# Reading an antibody interface on an HMA domain

A helical lysine, with a charged tip on a long hydrocarbon stem, stands out beside a patch of glycines and alanines on our target, an HMA domain-containing protein from Clostridia. The binder was an antibody Fv, numbered here sequentially along each chain.

Target sequence: MKTYKCEEMMCEGCVNRIKKGLDGAGIKNTVDLSVKTVTIDGDKDCEAAAVEILDDLGFSAVEV

Starting design: VH: QVQLQQSGAEVMKPGASVKISCKGTGYKYTFDVIEWVKQRPGHGLERIGEIHTFTKETNYNEKFRGKATFTADKSSKTAYMQLSSLTSEDSAVYYCARHDYRDYHLDYWGQGTSVTVSS VL: DVLMTQTPLSLPVSLGDQASISCRSSQSLLDMLGEDDLEWYLQKPGQSPKLLIYKGTIRASGVPDRFSGSGSGTDFTLKISRVEAEDLGVYYCFQSVSSNFTFGGGTKLEIK

Backbone model:
């Protein structure tokens, strides 16, 4: 389980895009707009995939 | 170009099991979802369920729980569906189709695998 | 489960006619992004289904502009402005808003 900071996350629209993308890949996730974080509940392959998906959606992911 | 190649036709006896393969080529994403769809002769399309090829998570239409079992091999980009305890009602064409993580539309379909269960 | 009701079940046409196919869902197909998770597929005789329209209105690559999708929420329509022989087959709507995706029952487009 890892948490990433996504500074580009500015509104609920961003949250919804992230959740749809991660849910669409079958990756368990929690998105918190108030602190701009994405938490991934999965193994290291899921974590790497989540970073790739976030990048494809236009979000940087900095491990916190 | 994306292609889904399914295994060949099967003629089976009642009570047997069969395993159908669906191999993907021509796409770079490893996060695709494979849907399995049943079509009996003269009938419409019926979703069996899906496997997320990366996480191996599965979602089955409740009607097919215990009948169908999905597996996947990420390195060969091949998904499998096993049908157990075959009956004449399992005689159908079975399709695999895929969508990526961004959208759920099924943009690529396999050619279909005919399964015939005869007594 | 989301019930998908297509009408008509069979639509006999002459070549060159306009055709219109309806799909209604038991609940809204709008997703969390405000987009309709509704697709149209055509299955020609002896072939696998092919995607025609996604998100209710967007034509898939290579689909002629005589195909158009419209509607939102629970009511959707596929129109073919001028039917050609290659358009014959069974049309299915498909929803992907719920966790158990479902097809409509199909509409067979056939020659009178």
């Amino acid at each position: 389980m890892k948490t990433y900071k996504c500074e580009e996350m500015m509104c609920e629209g961003c949250v919804n895009r992230i959740k749809k993308g991660l849910d669409g890949a079958g990756i368990k996730n929690t998105v918190d707009l108030s602190v701009k974080t994405v938490t991934i509940d999965g193994d290291k392959d899921c974590e790497a995939a989540a970073v790739e998906i976030l990048d494809d959606l236009g979000f940087s992911a900095v491990e916190v | 170009q994306v292609q889904l190649q399914q295994s060949g036709a099967e003629v089976m006896k009642p009570g047997a099991s069969v395993k159908i393969s669906c191999k993907g080529t021509g796409y770079k994403y490893t996060f695709d979802v494979i849907e399995w769809v049943k079509q009996r002769p003269g009938h419409g399309l019926e979703r069996i369920g899906e496997i997320h090829t990366f996480t191996k998570e599965t979602n089955y239409n409740e009607k097919f729980r215990g009948k169908a079992t999905f597996t996947a091999d990420k390195s060969s980009k091949t998904a499998y569906m096993q049908l157990s305890s075959l009956t004449s009602e399992d005689s159908a064409v079975y399709y695999c189709a895929r969508h990526d993580y961004r959208d759920y539309h099924l943009d690529y379909w396999g050619q279909g695998t005919s399964v015939t269960v005869s007594s | 489960d989301v019930l998908m009701t297509q009408t008509p079940l069979s639509l006999p046409v002459s070549l060159g006619d306009q055709a219109s196919i309806s799909c209604r869902s038991s609940q809204s197909l709008l997703d969390m992004l405000g987009e309709d998770d509704l697709e149209w597929y055509l299955q020609k005789p002896g072939q696998s289904p092919k995607l025609l329209i996604y998100k209710g209105t967007i034509r898939a690559s290579g689909v002629p502009d005589r195909f158009s999708g419209s509607g939102s929420g629970t009511d959707f329509t596929l129109k073919i402005s001028r039917v050609e022989a290659e358009d014959l087959g069974v049309y299915y709507c498909f929803q992907s808003v719920s966790s158990n995706f479902t097809f409509g029952g199909g509409t067979k487009l056939e020659i009178k």

At the start, light-chain D31 and D37 formed salt bridges with that lysine, target K20. Heavy-chain Y101 lay across target G21, G24, A25, I53 and D56, while heavy-chain F31 and F54 met the helix carrying target A49. Every structure below, and every gain, loss or tie, was computed rather than measured.

## 1. Light-chain M32V

The M32V candidate was predicted to bind about as well as the starting design. In CDR-L1, methionine had touched target N16 and hydrogen-bonded to it through the backbone. Valine could not be placed reliably, leaving the tie unexplained, and the edit was not kept.

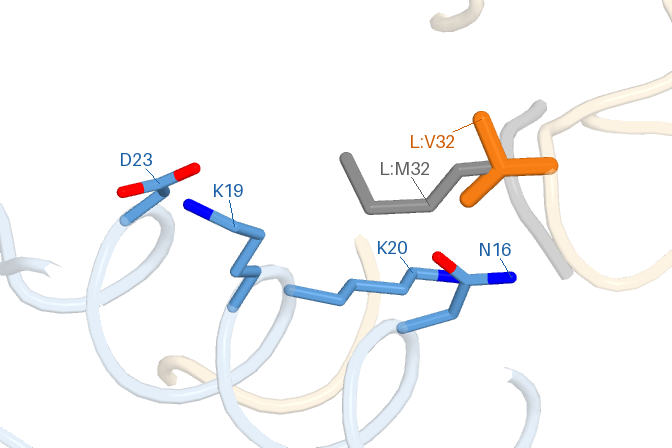
Light-chain M32V near target N16 and K20, with the old side chain gray, the new one orange and target residues blue. Throughout, dashed lines are the polar contacts of just the one model drawn; only those that persist from model to model count as bonds in the text.

## 2. Heavy-chain F54W, R102N, Y104D; light-chain L33P

This candidate showed poorer predicted binding and was dropped. Heavy-chain F54 had rested on target D45, C46 and A49, heavy-chain Y104 on target G24, and light-chain L33 on target N16, R17 and K20. Disturbed packing was a plausible cause, but the new arrangement was uncertain.

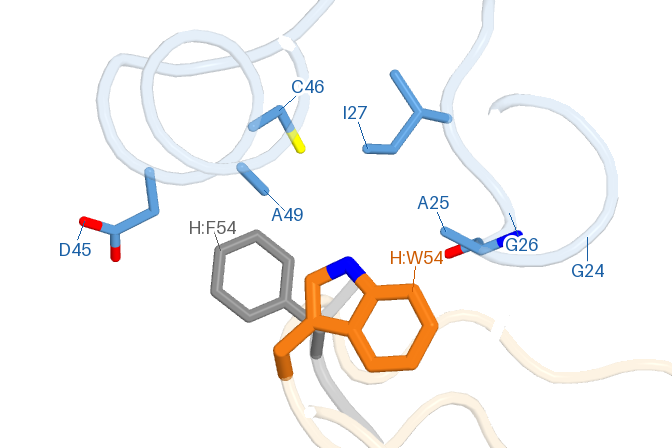
Heavy-chain F54W, overlaid on the earlier pose, near target D45, C46 and A49.

## 3. Heavy-chain F31I, Y101K; light-chain D31N, L33P

Under these edits, the interface was expected to weaken, so the starting design stayed. No dependable structure emerged. Lysine replaced a ring lying on a largely nonpolar patch, and light-chain D31N removed a charge paired with target K20; either may have hurt.

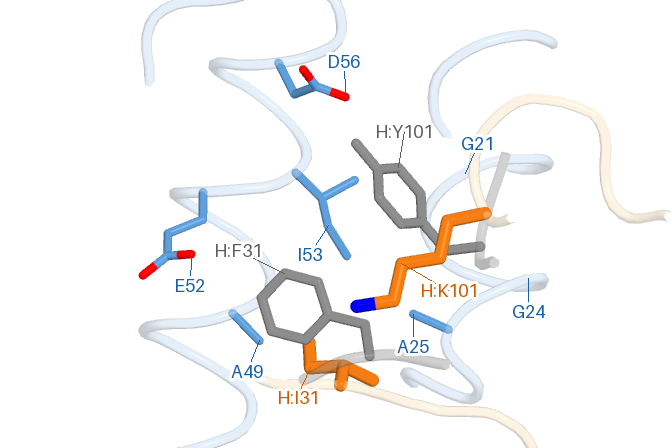
Heavy-chain Y101K and F31I, overlaid on the earlier pose, near target G24, A49, I53 and D56.

## 4. Heavy-chain T55N, Y101L; light-chain M32S, E35Q

This candidate was predicted to bind less avidly than the best design so far and was set aside. Heavy-chain T55 and light-chain E35 had only grazed the target. Leucine could supply neither the flat face of heavy-chain Y101 nor its hydrogen bond to target D56, a possible cost, although the new contacts were unresolved.

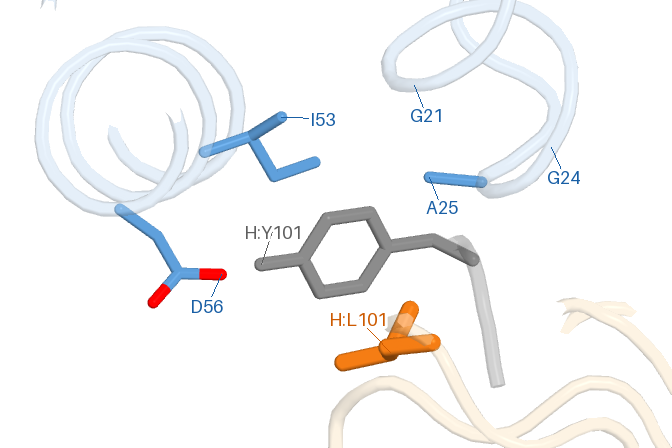
Heavy-chain Y101L, overlaid on the earlier pose, near target G21, A25, I53 and D56.

## 5. Heavy-chain F54N, D103E, Y104F; light-chain L33F

Modelled binding was poorer, and these edits were discarded. Polar asparagine may have served target C46 and A49 less well than phenylalanine, or the bulkier light-chain residue may have fitted badly near target R17. Without a trustworthy structure, both ideas remained guesses.

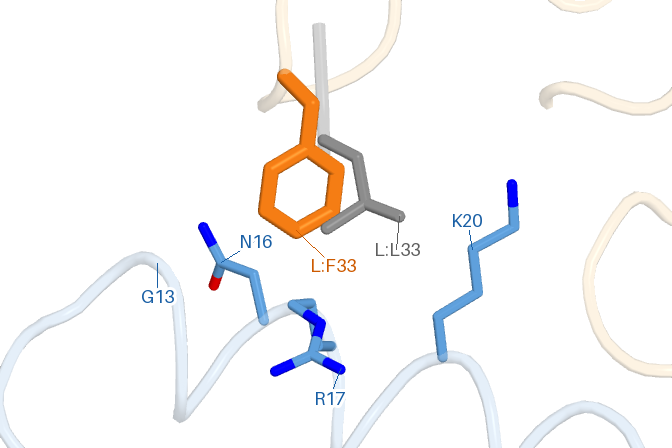
Light-chain L33F, overlaid on the earlier pose, near target N16, R17 and K20.

## 6. Heavy-chain F31L, H52Y, Y101W; light-chain M32V

Under these edits, the interface was predicted to strengthen, and all four were carried forward. In CDR-H3, tryptophan reached target L57, giving up tyrosine's hydrogen bond to target D56. Heavy-chain Y52 lost histidine's hydrogen bond to the target G26 backbone but added packing on target A25. Heavy-chain L31 retained only target I53, and light-chain V32 still touched target N16. Broader nonpolar coverage may have outweighed the lost hydrogen bonds, though this candidate isolated no edit.

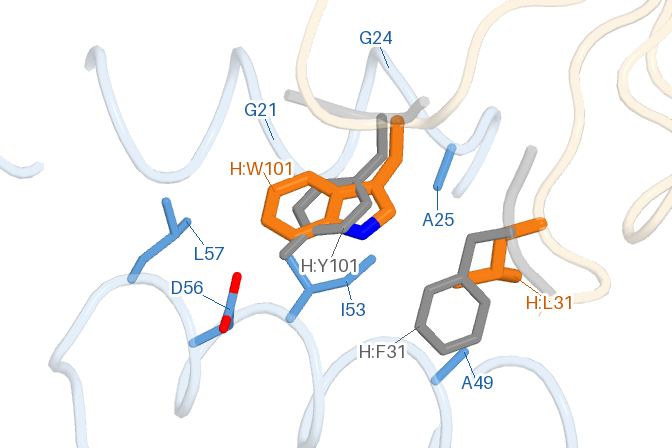
Heavy-chain Y101W and F31L near target A25, A49, I53 and L57.

## 7. Heavy-chain F54Q

The F54Q candidate was expected to bind less avidly than candidate 6, so phenylalanine stayed. Its ring, in CDR-H2, had covered target D45, C46 and A49. Glutamine's placement was uncertain, but the result suggested that this spot preferred a nonpolar partner to an amide.

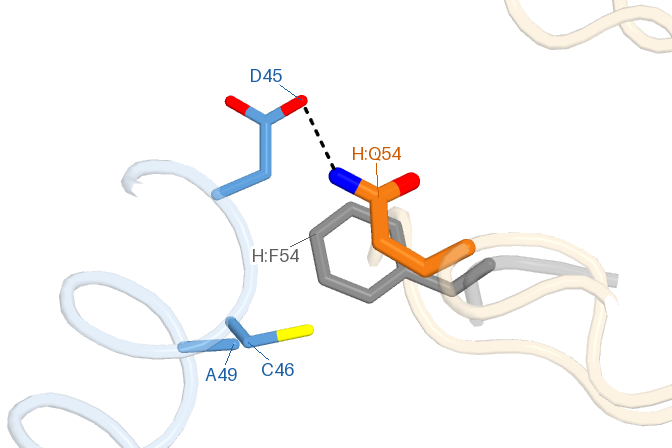
Heavy-chain F54Q near target D45, C46 and A49.

## 8. Heavy-chain Y29G, Y52I; light-chain V32I, E35F

This candidate showed far poorer predicted binding and was dropped. Y52I removed a ring from target A25 and G26. Heavy-chain Y29 had no lasting target contact, but glycine might have loosened CDR-H1. The model was too uncertain to separate these possibilities.

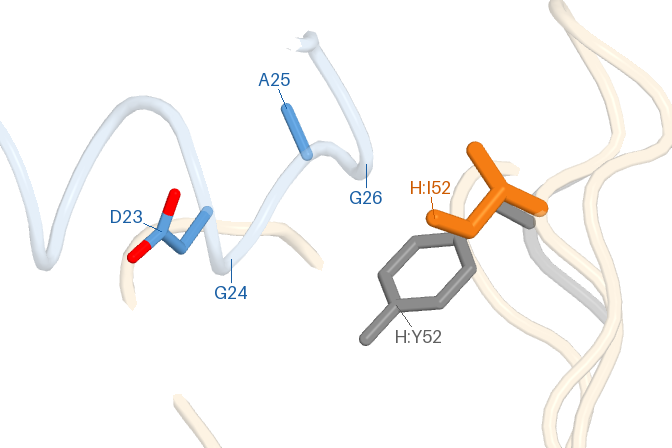
Heavy-chain Y52I, overlaid on the earlier pose, near target A25 and G26.

## 9. Heavy-chain D100E, W101Y; light-chain V32Y, D37N

With these edits, a weaker interface was expected, and candidate 6 stood. They removed both the tryptophan that reached target L57 and a light-chain charge paired with target K20. Either loss could have mattered, but the replacements could not be located reliably.

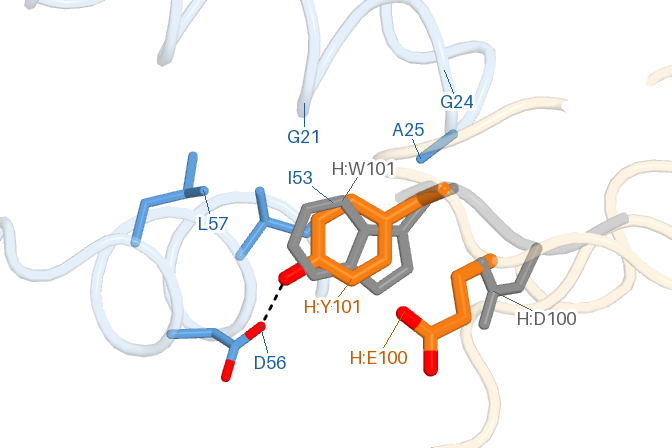
Heavy-chain W101Y and D100E near target G24, I53, D56 and L57.

## 10. Heavy-chain W101R

The W101R candidate was predicted to bind far less avidly and was rejected. Tryptophan had spanned target G21, A25, I53, D56 and L57. Small residues leave a helix surface open to a flat ring, and flexible, charged arginine probably covered it poorly, even with an aspartate nearby. Its own contacts remained unclear.

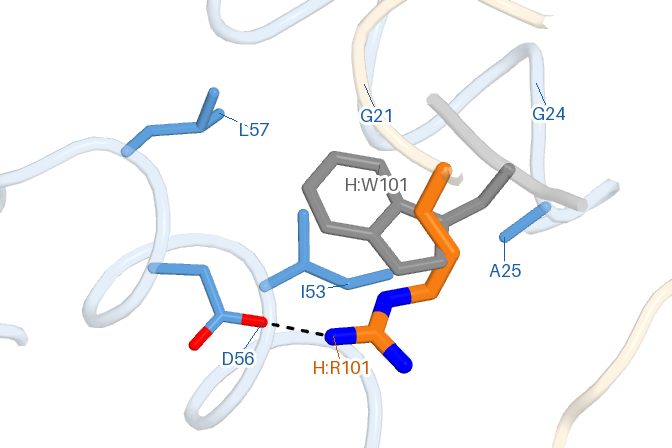
Heavy-chain W101R near target G21, A25, I53, D56 and L57.

## 11. Heavy-chain F54L

The F54L candidate showed better predicted binding and became the best design so far. Leucine kept the contacts with target D45, C46 and A49 and added target I27, suggesting that a branched aliphatic group fitted better than a ring. Elsewhere, heavy-chain K28 gained a salt bridge to target E52, while light-chain D37 lost its bridge to target K20.

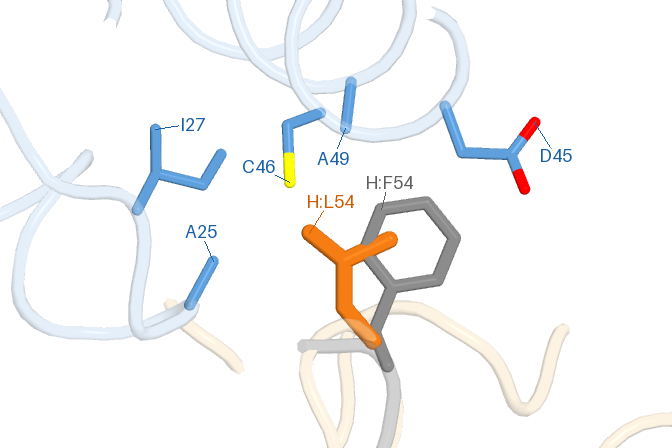
Heavy-chain F54L near target I27, D45, C46 and A49.

## 12. Heavy-chain W101Y

Under W101Y, the interface was predicted to weaken, so tryptophan was retained. Tyrosine restored the hydrogen bond to target D56 but no longer packed against that residue or target L57. The larger ring's reach appeared to be worth more than the hydrogen bond, which at a surface must compete with water.

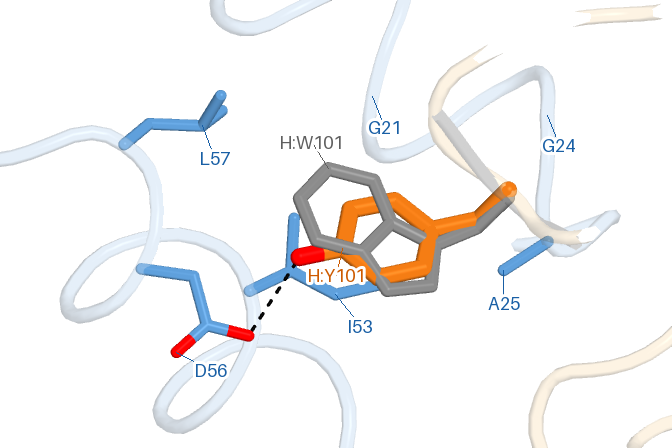
Heavy-chain W101Y near target I53, D56 and L57.

## 13. Heavy-chain V33G

The V33G candidate was predicted to bind more avidly than candidate 11 and replaced it. Valine, in CDR-H1, had only brushed target G24, and glycine made no stable contact. However, heavy-chain T55 now packed against target G26 and hydrogen-bonded to its backbone, and heavy-chain Y104 settled on target G24, although heavy-chain L54 left target A49. Removing bulk may have let neighbouring loops seat more closely.

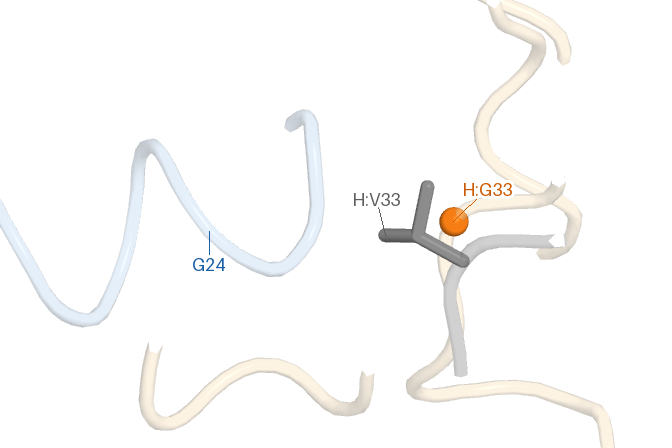
Heavy-chain V33G near target G24.

## 14. Heavy-chain L31I, Y52K, L54R, Y104L

Computed binding was far poorer, and none of these edits was kept. Arginine formed a salt bridge with target E52 but abandoned leucine's contacts with target I27, D45 and C46. Lysine hydrogen-bonded to the backbone of target G24, which heavy-chain L104 scarcely reached, and isoleucine packed against target A49 and I53. Heavy-chain E57 also lost its salt bridge to target K28. The new contacts apparently did not repay the losses.

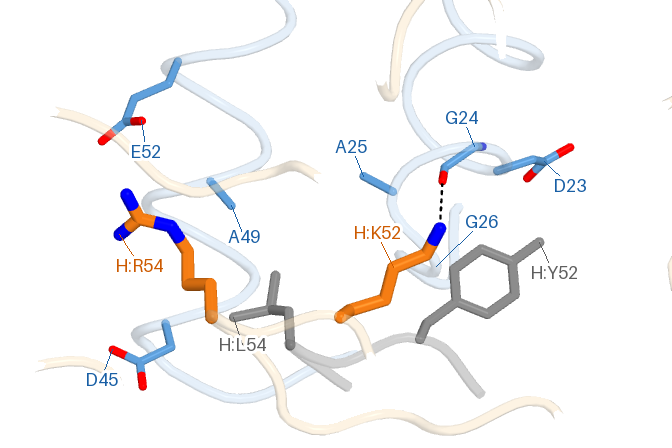
Heavy-chain L54R and Y52K near target G24, G26, A49 and E52.

## 15. Heavy-chain Y29F, R102K; light-chain D37M, V97H

Under these edits, the interface was expected to strengthen over candidate 13, and all were adopted. Light-chain D37, by now paired with target K20 again, gave way to a methionine that packed against that lysine, plausibly along its stem. Heavy-chain K102 preserved arginine's salt bridge to target D56, and the other edited positions had no persistent target contact. Heavy-chain L31 and L54 gained packing on target A49, while heavy-chain T55 lost its hold on target G26. No single edit could be credited.

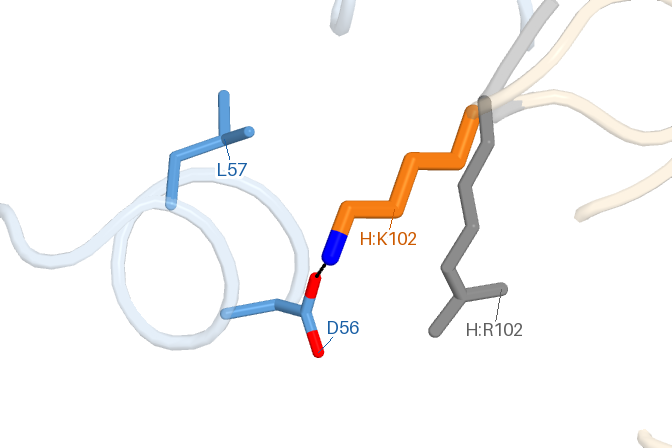
Heavy-chain R102K near target D56 and L57.

## 16. Heavy-chain L31M, T55D, K102W, Y104W

This candidate was expected to bind far less avidly than candidate 15 and was discarded. K102W removed the charge paired with target D56, and Y104W replaced a tyrosine that hydrogen-bonded to the backbone of target K20 and G24. The added tryptophans may also have crowded CDR-H3, though no reliable structure showed this.

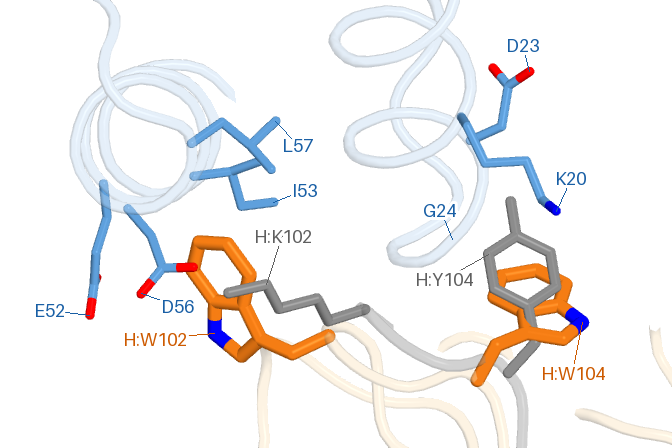
Heavy-chain Y104W and K102W, overlaid on the earlier pose, near target K20, G24 and D56.

## 17. Heavy-chain Y52K, E57K, W101Y; light-chain V32I

This candidate showed poorer predicted binding and was not kept. The E57K charge reversal broke the salt bridge to target K28, and W101Y again lost target L57. Heavy-chain K52 traded packing on target A25 for a hydrogen bond to the target G24 backbone, while light-chain I32 still touched target N16. Candidate 12 suggested that W101Y contributed to the decline.

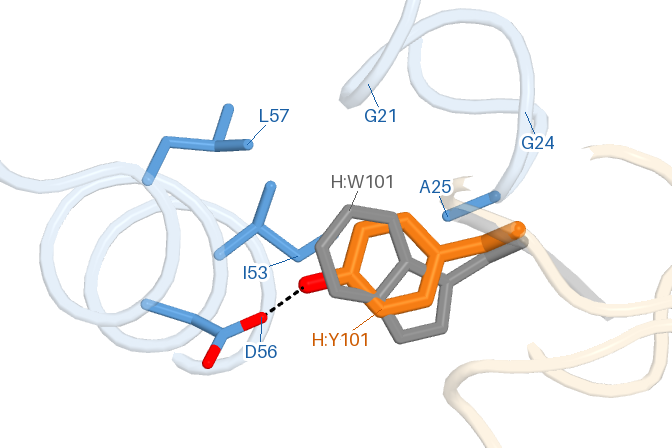
Heavy-chain W101Y near target G21, I53, D56 and L57.

## What the target wants from a binder

Candidate 15 was the best overall, with far better predicted binding than the start and a confidently modelled interface. It carried heavy-chain Y29F, F31L, V33G, H52Y, F54L, Y101W and R102K, with light-chain M32V, D37M and V97H.

Final design: VH: QVQLQQSGAEVMKPGASVKISCKGTGYKFTLDGIEWVKQRPGHGLERIGEIYTLTKETNYNEKFRGKATFTADKSSKTAYMQLSSLTSEDSAVYYCARHDWKDYHLDYWGQGTSVTVSS VL: DVLMTQTPLSLPVSLGDQASISCRSSQSLLDVLGEDMLEWYLQKPGQSPKLLIYKGTIRASGVPDRFSGSGSGTDFTLKISRVEAEDLGVYYCFQSHSSNFTFGGGTKLEIK

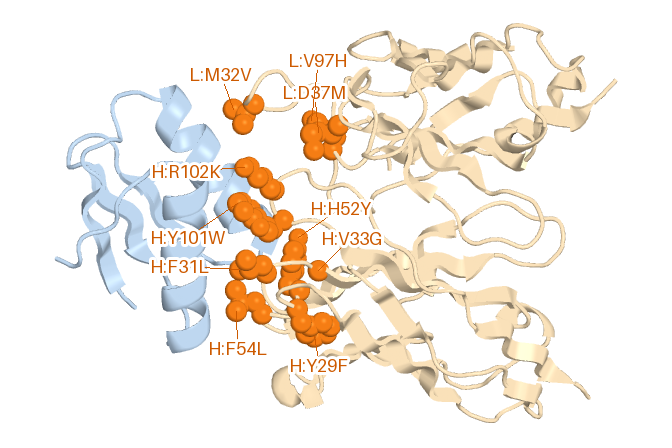
The final complex, with the target pale blue, the binder pale orange and side chains that differ from the start as orange spheres.

Single edits gave the clearest lessons, all in the heavy chain. The predictions favored tryptophan at 101, spanning the target's glycine-rich patch out to I53 and L57; leucine at 54, against target I27, C46 and A49; and glycine over valine at 33.

Support for the surrounding positions was less direct. In the favored design, heavy-chain L31 covered target A49 and I53, and heavy-chain Y52 and Y104 lay against target A25 and G26, and K20 and G24, respectively. Heavy-chain K28, E57, K74 and K102 paired with target E52, K28, D45 and D56, in that order. Target K20 received both a charge, from light-chain D31, and nonpolar packing, from light-chain L33 and M37.

The predictions disfavored a smaller ring or a positive charge at heavy-chain 101, a polar side chain at heavy-chain 54 and, more tentatively, new polar contacts bought at the cost of central packing.